# Shaping a nanobody against matrix metalloproteinase-19

Let's begin with the surface our nanobody covers: a strand with exposed leucines, two arginines just beyond it, and a neighbouring patch of aromatic and aliphatic side chains. It belongs to matrix metalloproteinase-19 from Schizaphis graminum, possibly a single domain. However believable they seem, all structures and outcomes here are computed, not measured.

The target: MDYGFPHFVNKVDAVMIHGIPQITYLFSGEYFWVYDDQHKLLLQRHRSIKEHFKGVKTPIDDVLTWKSGDTYFFTGNQYWKFNHKHNTTENGYPKNAAEFLLGCNP

The starting nanobody: QVQLVESGGGLVQPGGSLRLSCAASGFPLRIFDVNWYRQVPGQGLEWVTSITNKGSTEYADSVKGRFTVSRDNPKSTVSLQMNSLKPEDTGVYYCMAINIDGILTIHWGQGTQVTVSS

Backbone model:
């Protein structure tokens, strides 16, 4: 399935695919958008990362979602585990991103 | 039963007006953002306008100044006032409610036909 870059976003910092059905979250600066890539349809216009992804530091460098359903946000040399149920980062974060790459705490 | 139902469509002459309504039942519309889309004949869905749960609005360039979206949370409705209608506004209009907090929740209406023709 092709992923298009919406014209209303100058730069995409990170992309998260999440949910059932799978929906695309596009992160840019302090905002995000919710997008149905299969139908090329914007479902949610710019919303505040600070309000909906509490504890995540912006601008986001990357987002990684594990098979377990766990989601990790990366900014600078730090990362956060995100709790989708409560829309906030987990206690005990941020951690150093090198620890994630070495398999110390995914 | 969770429902989101559009009404108010019909046939109107160019330059005329229509008021669409999007009524929710079985869920708390007040915490949802609401989008209006239209399906133009021979094309896919096109975003028309949005209103956030806090009342902020956005409009597609093609409808700015002619369409006004509003919400009435006590009545669990969102309305779309369409003025100065043009033949290119013809299509099936759908409302969609979305809440991204916690578990992503999306509800679609069934659509209402708007026809702008002389």
């Amino acid at each position: 399935m092709d992923y298009g870059f919406p014209h209303f976003v100058n730069k995409v910092d990170a992309v998260m695919i999440h949910g059932i059905p799978q929906i695309t979250y596009l992160f840019s600066g302090e905002y995000f958008w919710v997008y149905d890539d299969q139908h090329k349809l914007l479902l949610q216009r710019h919303r505040s990362i600070k309000e909906h992804f509490k504890g995540v530091k912006t601008p986001i460098d990357d987002v990684l979602t594990w098979k377990s359903g766990d989601t990790y946000f990366f900014t600078g040399n730090q990362y956060w585990k995100f709790n989708h149920k409560h829309n906030t980062t987990e206690n005990g974060y941020p951690k150093n991103a090198a620890e994630f790459l070495l398999g110390c705490n995914p | 039963q969770v429902q989101l139902v559009e009404s108010g469509g019909g046939l109107v002459q160019p330059g005329g007006s229509l008021r669409l309504s999007c009524a929710a039942s079985g869920f708390p519309l007040r915490i949802f953002d609401v989008n209006w889309y239209r399906q133009v004949p021979g094309q896919g869905l096109e975003w028309v306008t949005s209103i956030t749960n806090k009342g902020s609005t956005e409009y597609a360039d093609s409808v700015k100044g002619r369409f006004t979206v509003s919400r009435d949370n006590p009545k669990s409705t969102v309305s779309l006032q369409m003025n100065s209608l043009k033949p290119e506004d013809t299509g099936v209009y759908y409302c969609m409610a979305i809440n991204i907090d916690g578990i992503l929740t999306i509800h679609w209406g069934q659509g209402t036909q708007v026809t702008v023709s002389s």

We number each chain sequentially, without an antibody scheme. The binder's framework residues Tyr37, Leu45 and Trp108 gather around target Leu41, while its binding loops, CDR1 to CDR3, reach the surrounding surface. Each trial modifies the current lead, our best design so far.

## Trial 1: isoleucine 98 to leucine, leucine 104 to isoleucine

We start in CDR3, where Ile98 rests against target Leu43 and Gln44, and Leu104 against target Ile23. By the model's reckoning, this variant binds more weakly, so we keep the starting design. Ile104 adds target Tyr25, but Gln44 loses both its contact with position 98 and its hydrogen bond to binder Asp33, perhaps the greater cost.

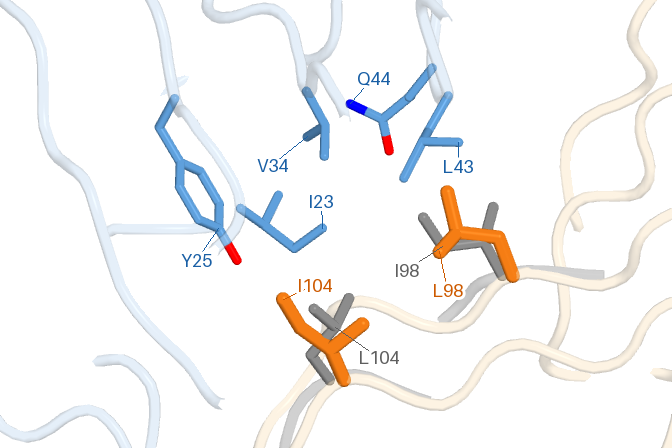
Leucine 104 to isoleucine and isoleucine 98 to leucine, old side chains gray and new orange, with target Ile23, Tyr25, Leu43 and Gln44 in blue. Dashes in these pictures mark polar contacts in a single prediction; the text counts only contacts that most of the models share.

## Trial 2: isoleucine 98 to leucine, isoleucine 100 to aspartate, leucine 104 to aspartate, isoleucine 106 to glycine

Two more CDR3 residues join that pair: Ile100 touches target Phe32 and His52, and Ile106 grazes Leu43. Introduce these four and what you get is a large predicted decline in binding. No reliable pose emerges, plausibly because charges now face hydrophobic surface.

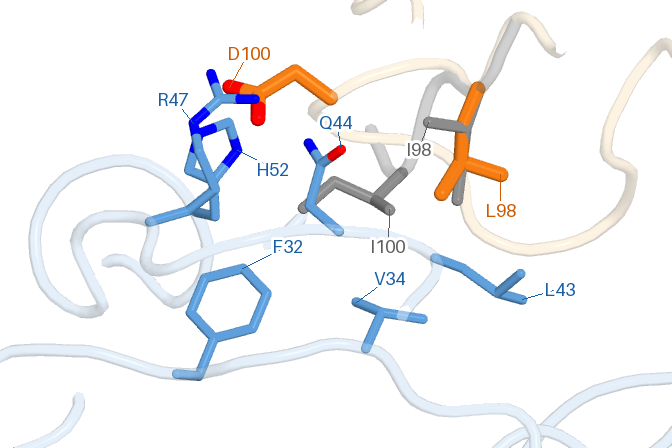
Isoleucine 100 to aspartate and isoleucine 98 to leucine, overlaid on the earlier pose beside target Phe32 and Leu43.

## Trial 3: threonine 52 to isoleucine, isoleucine 100 to phenylalanine

Thr52, in CDR2, has no steady partner, while Ile100 meets target Phe32 and His52. This pair is predicted to improve binding, and we carry it forward. Ile52 lies against target Arg47, Phe100 reaches target Phe32, Val34, Gln44 and Arg47, and binder Lys54 gains a salt bridge to target Glu51. Broader packing at either position may be responsible.

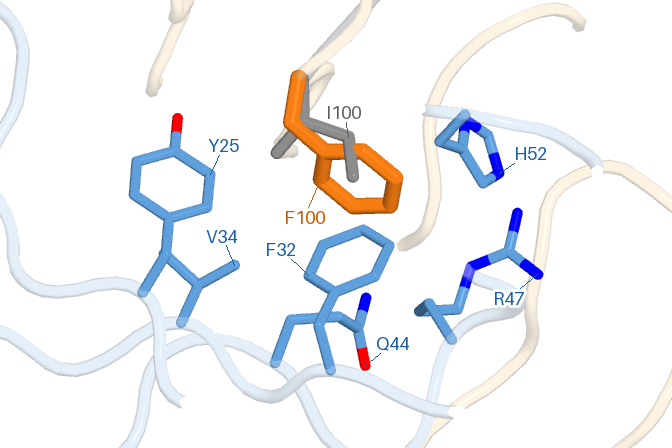
Isoleucine 100 to phenylalanine, among target Phe32, Val34, Gln44 and Arg47.

## Trial 4: aspartate 33 to tyrosine, asparagine 35 to phenylalanine, serine 50 to arginine, glycine 102 to alanine

In CDR1, Asp33 bonds to target Gln44 and Arg47, and Asn35 to the target's Leu43 backbone. CDR2's Ser50 brushes Gln44, and the backbone of CDR3's Gly102 hydrogen-bonds to target Asn87. The model suggests these substitutions leave affinity far lower. It finds no dependable pose, perhaps because bulky rings replace short polar partners of the target strand.

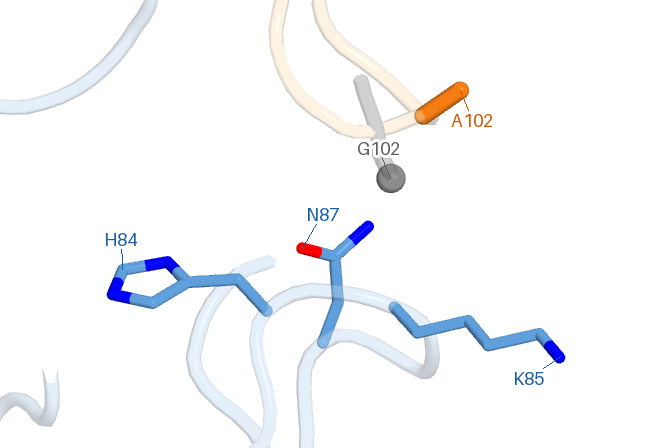
Glycine 102 to alanine, near target His84, Lys85 and Asn87.

## Trial 5: asparagine 53 to aspartate, isoleucine 103 to glutamate

CDR2's Asn53 just reaches target Arg47, and CDR3's Ile103 has no lasting contact. On evaluation, this binder is predicted to bind more strongly, and becomes the current lead. Asp53 forms a salt bridge with Arg47, whereas Glu103 only skims target His18 and His84, so the charge pair is the likelier cause.

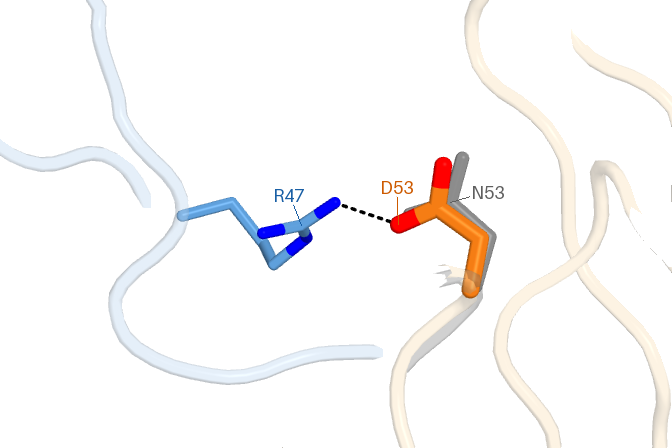
Asparagine 53 to aspartate, beside target Arg47.

## Trial 6: glutamate 103 to serine, isoleucine 106 to methionine

Both CDR3 residues make light contacts, Glu103 with target His18 and His84, and Ile106 with target Leu43. Introduced into the binder, these substitutions give a severely compromised predicted affinity. Ser103 has no steady partner, yet Met106 settles onto Leu43. The contacts don't explain so large a drop.

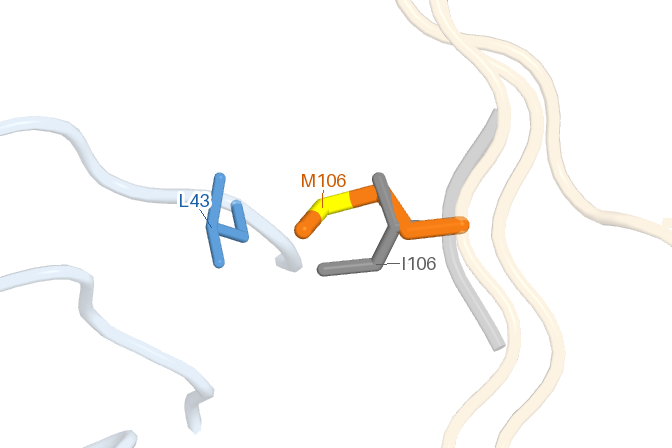
Isoleucine 106 to methionine, beside target Leu43.

## Trial 7: isoleucine 52 to methionine, glycine 102 to glutamine

Recall that Ile52 leans on target Arg47 and Gly102 bonds to target Asn87. By the model's reckoning, this variant is a far weaker binder than the current lead. Both interactions disappear, which may be why: Met52 merely grazes target Gln44, and Gln102 the target stretch from His84 to Asn87.

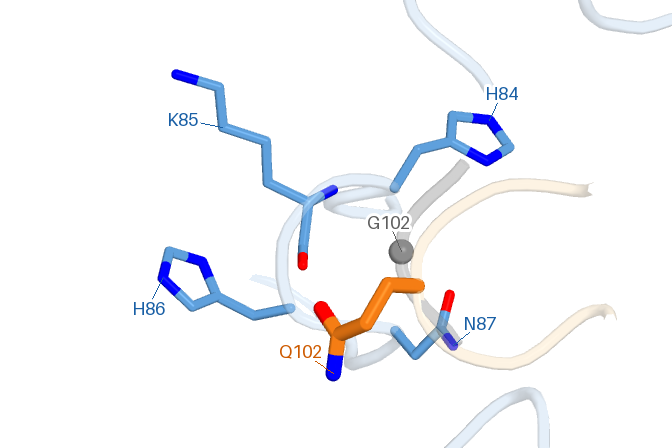
Glycine 102 to glutamine, alongside target His84 through Asn87.

## Trial 8: aspartate 53 to asparagine, aspartate 101 to asparagine

Here we neutralize two charges: Asp53, paired with target Arg47, and CDR3's Asp101, lightly touching target His52 and Asn87. Do that and you get a decline in modelled binding. Asn53 barely reaches Arg47 and Asn101 brushes His52. The lost salt bridge seems to outweigh new contacts with target Gln44.

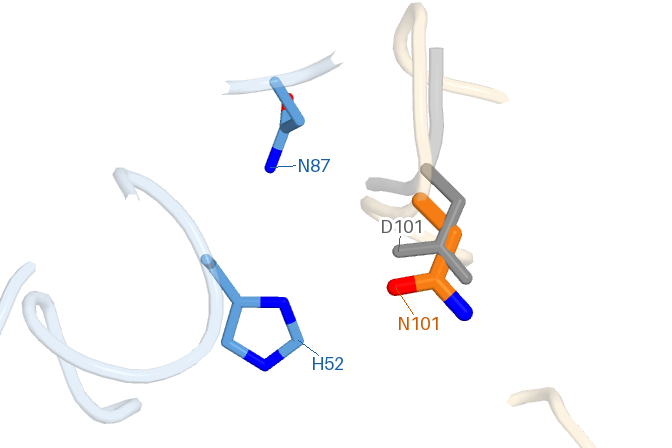
Aspartate 101 to asparagine, with target His52 and Asn87.

## Trial 9: isoleucine 98 to tyrosine, phenylalanine 100 to tryptophan, aspartate 101 to asparagine, glycine 102 to proline

Along CDR3, Ile98 meets target Leu43, Phe100 covers target Phe32, Gln44, Arg47 and His52, and the next two residues face Asn87. These substitutions are expected to impair binding greatly. Tyr98 hydrogen-bonds to Arg47, Trp100 still packs and Pro102 keeps its backbone bond, but Asn101 loses contact. Binder Asp33 and Tyr37 lose hydrogen bonds to the target strand, suggesting that the added bulk displaces it.

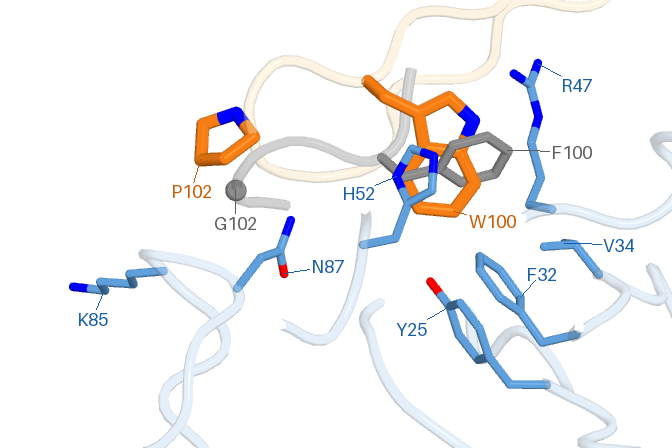
Phenylalanine 100 to tryptophan and glycine 102 to proline, with target Phe32, Arg47 and Asn87.

## Trial 10: aspartate 33 to threonine, serine 56 to valine, phenylalanine 100 to valine, leucine 104 to tyrosine

Asp33 holds target Gln44 and Arg47, CDR2's Ser56 has no steady partner, Phe100 covers the target's Phe32 patch, and Leu104 touches target Ile23. The model suggests this set leaves affinity higher than before, so all four go forward.

Thr33 hydrogen-bonds to Gln44 and Arg47, while Val56 stays free. Val100 fits the patch and makes a backbone hydrogen bond to target Tyr25. Tyr104 lies across target His18, Gly19 and Ile23 and bonds to the Pro21 backbone, and binder Gly102 gains a bond to His18. Perhaps the smaller valine lets CDR3 settle closer, though no substitution is isolated.

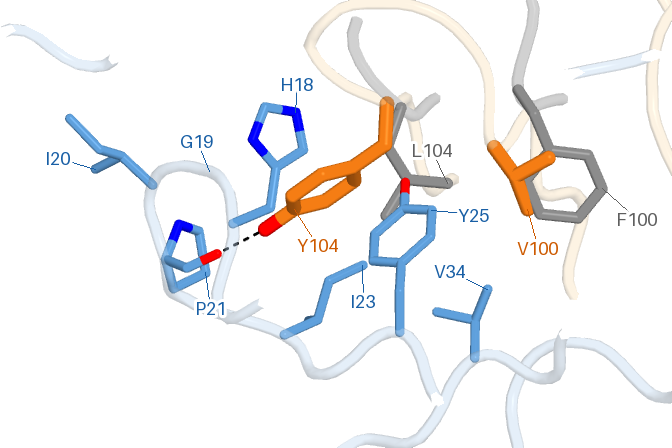
Phenylalanine 100 to valine and leucine 104 to tyrosine, with target His18, Pro21, Ile23 and Tyr25.

## Trial 11: aspartate 101 to asparagine, glycine 102 to arginine

Asp101 now hydrogen-bonds to target His52, and Gly102 to target His18 and Asn87. Once evaluated, this binder is expected to bind far more weakly than the current lead. The His52 and Asn87 bonds survive, but the His18 bond goes, as do contacts with target Arg47 and Glu51. Arginine may shift the loop and its neighbours.

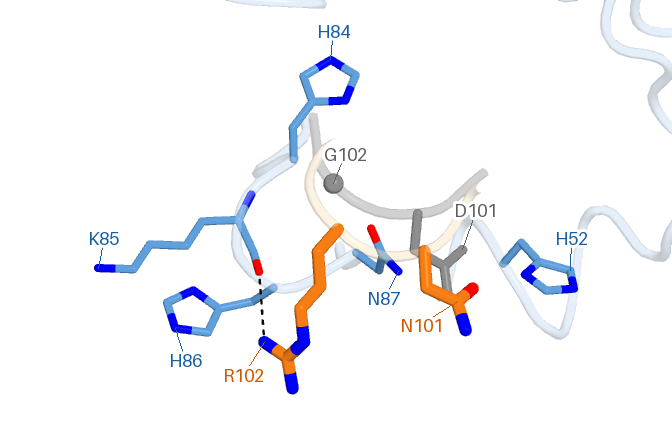
Glycine 102 to arginine and aspartate 101 to asparagine, near target His52 and Asn87.

## Trial 12: isoleucine 98 to tryptophan, tyrosine 104 to phenylalanine

Ile98 sits on target Leu43, and Tyr104 bonds to the target's Pro21 backbone. Introduced together, these substitutions leave computed affinity badly compromised. Phe104, lacking the hydroxyl, loses that bond and meets target Ile23, Val34 and Leu43. Trp98 reaches Val34 and Arg47 on the target but may crowd binder Thr33 and Ile52, which both lose contacts.

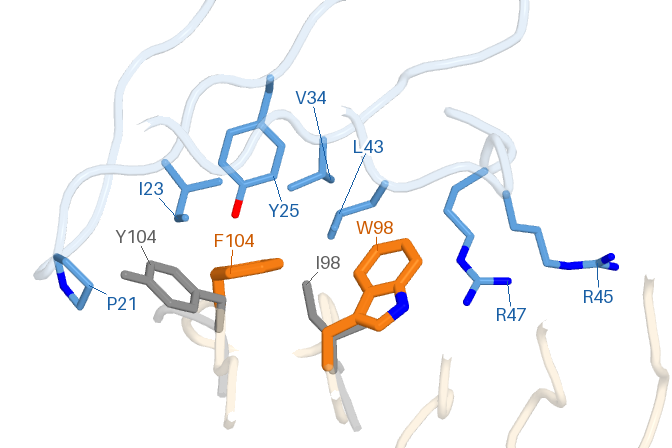
Tyrosine 104 to phenylalanine and isoleucine 98 to tryptophan, with target Pro21, Val34, Leu43 and Arg47.

## Trial 13: threonine 33 to glutamate, isoleucine 52 to threonine, valine 100 to tryptophan, glutamate 103 to methionine

Thr33 and Ile52 both engage target Arg47, Val100 occupies the Phe32 patch, and Glu103 skims target His18, Gly19 and His84. The model reckons this variant a much weaker binder. Without a trustworthy pose, we can only suspect that positions 33 and 100 are overfilled.

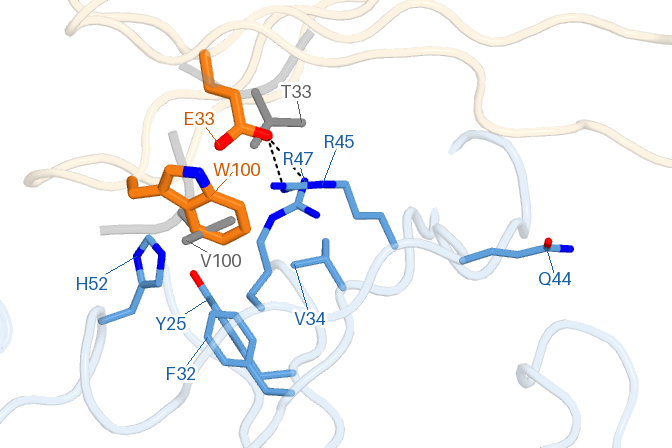
Valine 100 to tryptophan and threonine 33 to glutamate, with target Phe32, Gln44 and Arg47.

## Trial 14: serine 50 to histidine, methionine 96 to leucine, glycine 102 to serine, isoleucine 106 to leucine

Ser50 grazes target Arg45, CDR3's Met96 and, faintly, Ile106 touch target Leu43, and Gly102 links target His18 and Asn87. Make these substitutions and you get a steep predicted decline. His50 packs against Arg45 and Ser102 gains bonds to target His84 and Asn87, but both leucines only brush Leu43. Positions 102 and 104 also let go of His18, and these losses may dominate.

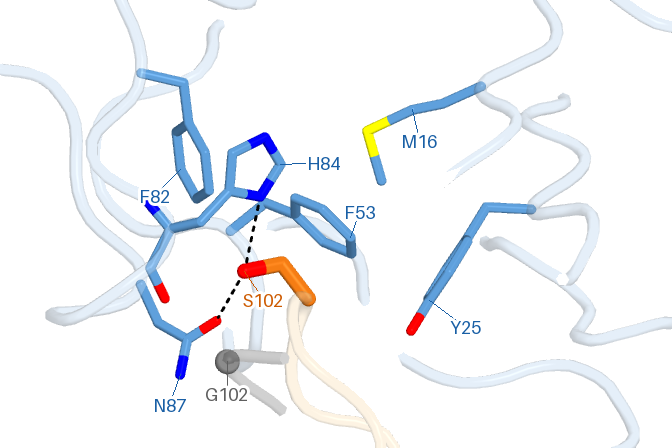
Glycine 102 to serine, with the old binder overlaid on the new pose near target His84 and Asn87.

## Trial 15: threonine 33 to histidine, glutamate 58 to tyrosine, isoleucine 98 to leucine, tyrosine 104 to valine

CDR2's Glu58 forms a salt bridge with target Arg45, while the other three hold target residues including Gln44, Leu43 and Pro21. This combination is predicted to impair binding severely. The model cannot place the binder with confidence, possibly because several anchors change at once.

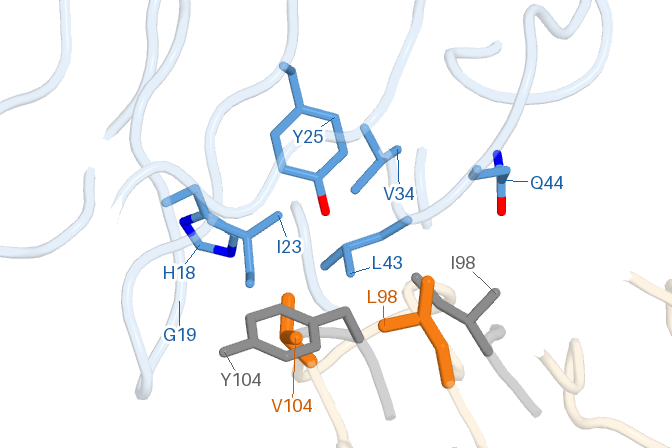
Tyrosine 104 to valine and isoleucine 98 to leucine, with target His18, Ile23 and Leu43.

## Trial 16: aspartate 53 to tryptophan, tyrosine 104 to phenylalanine

Asp53 pairs with target Arg47, and Tyr104 lies along the target's Pro21 loop. The model suggests these substitutions leave affinity much lower. Trp53 finds no partner, Phe104 leaves the loop, and binder Val100 and Gly102 each lose a backbone bond. The salt bridge and the hydroxyl may both matter.

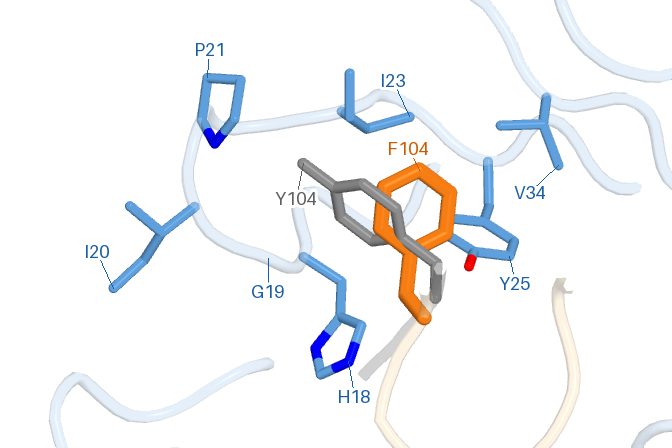
Tyrosine 104 to phenylalanine, with target His18, Pro21, Ile23 and Val34.

## What this target wants

Our best design comes from trial 10 and also carries the substitutions at 52, 53 and 103 from trials 3 and 5. It is predicted to bind far better than the start, with a confidently modelled interface.

Its sequence: QVQLVESGGGLVQPGGSLRLSCAASGFPLRIFTVNWYRQVPGQGLEWVTSIIDKGVTEYADSVKGRFTVSRDNPKSTVSLQMNSLKPEDTGVYYCMAINVDGEYTIHWGQGTQVTVSS

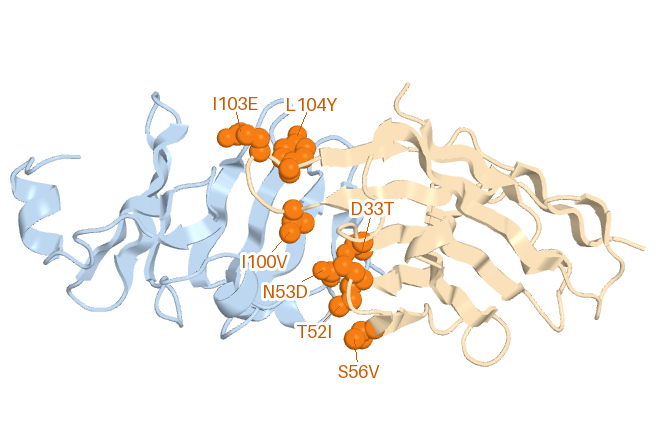
The final complex, target pale blue and binder pale orange, with side chains that differ from the start as orange spheres.

Because substitutions always come in groups here, each lesson is an inference. The predictions favor hydrophobic cover for target Leu41 and Leu43, from the framework, Met96 and Ile98, with short polar residues at binder positions 33 and 35 bonding to that strand. They favor acids at 53 and 58 facing the target's arginines, supported by Ile52. In CDR3, they favor a compact hydrophobic residue at 100, glycine at 102, and tyrosine at 104, which both packs and hydrogen-bonds.

They argue against oversized rings at 98 and 100, charges on the hydrophobic patch, and stripping the hydroxyl from 104. Every variant that replaces Ile98 or Gly102 is predicted to bind worse, even when it gains contacts.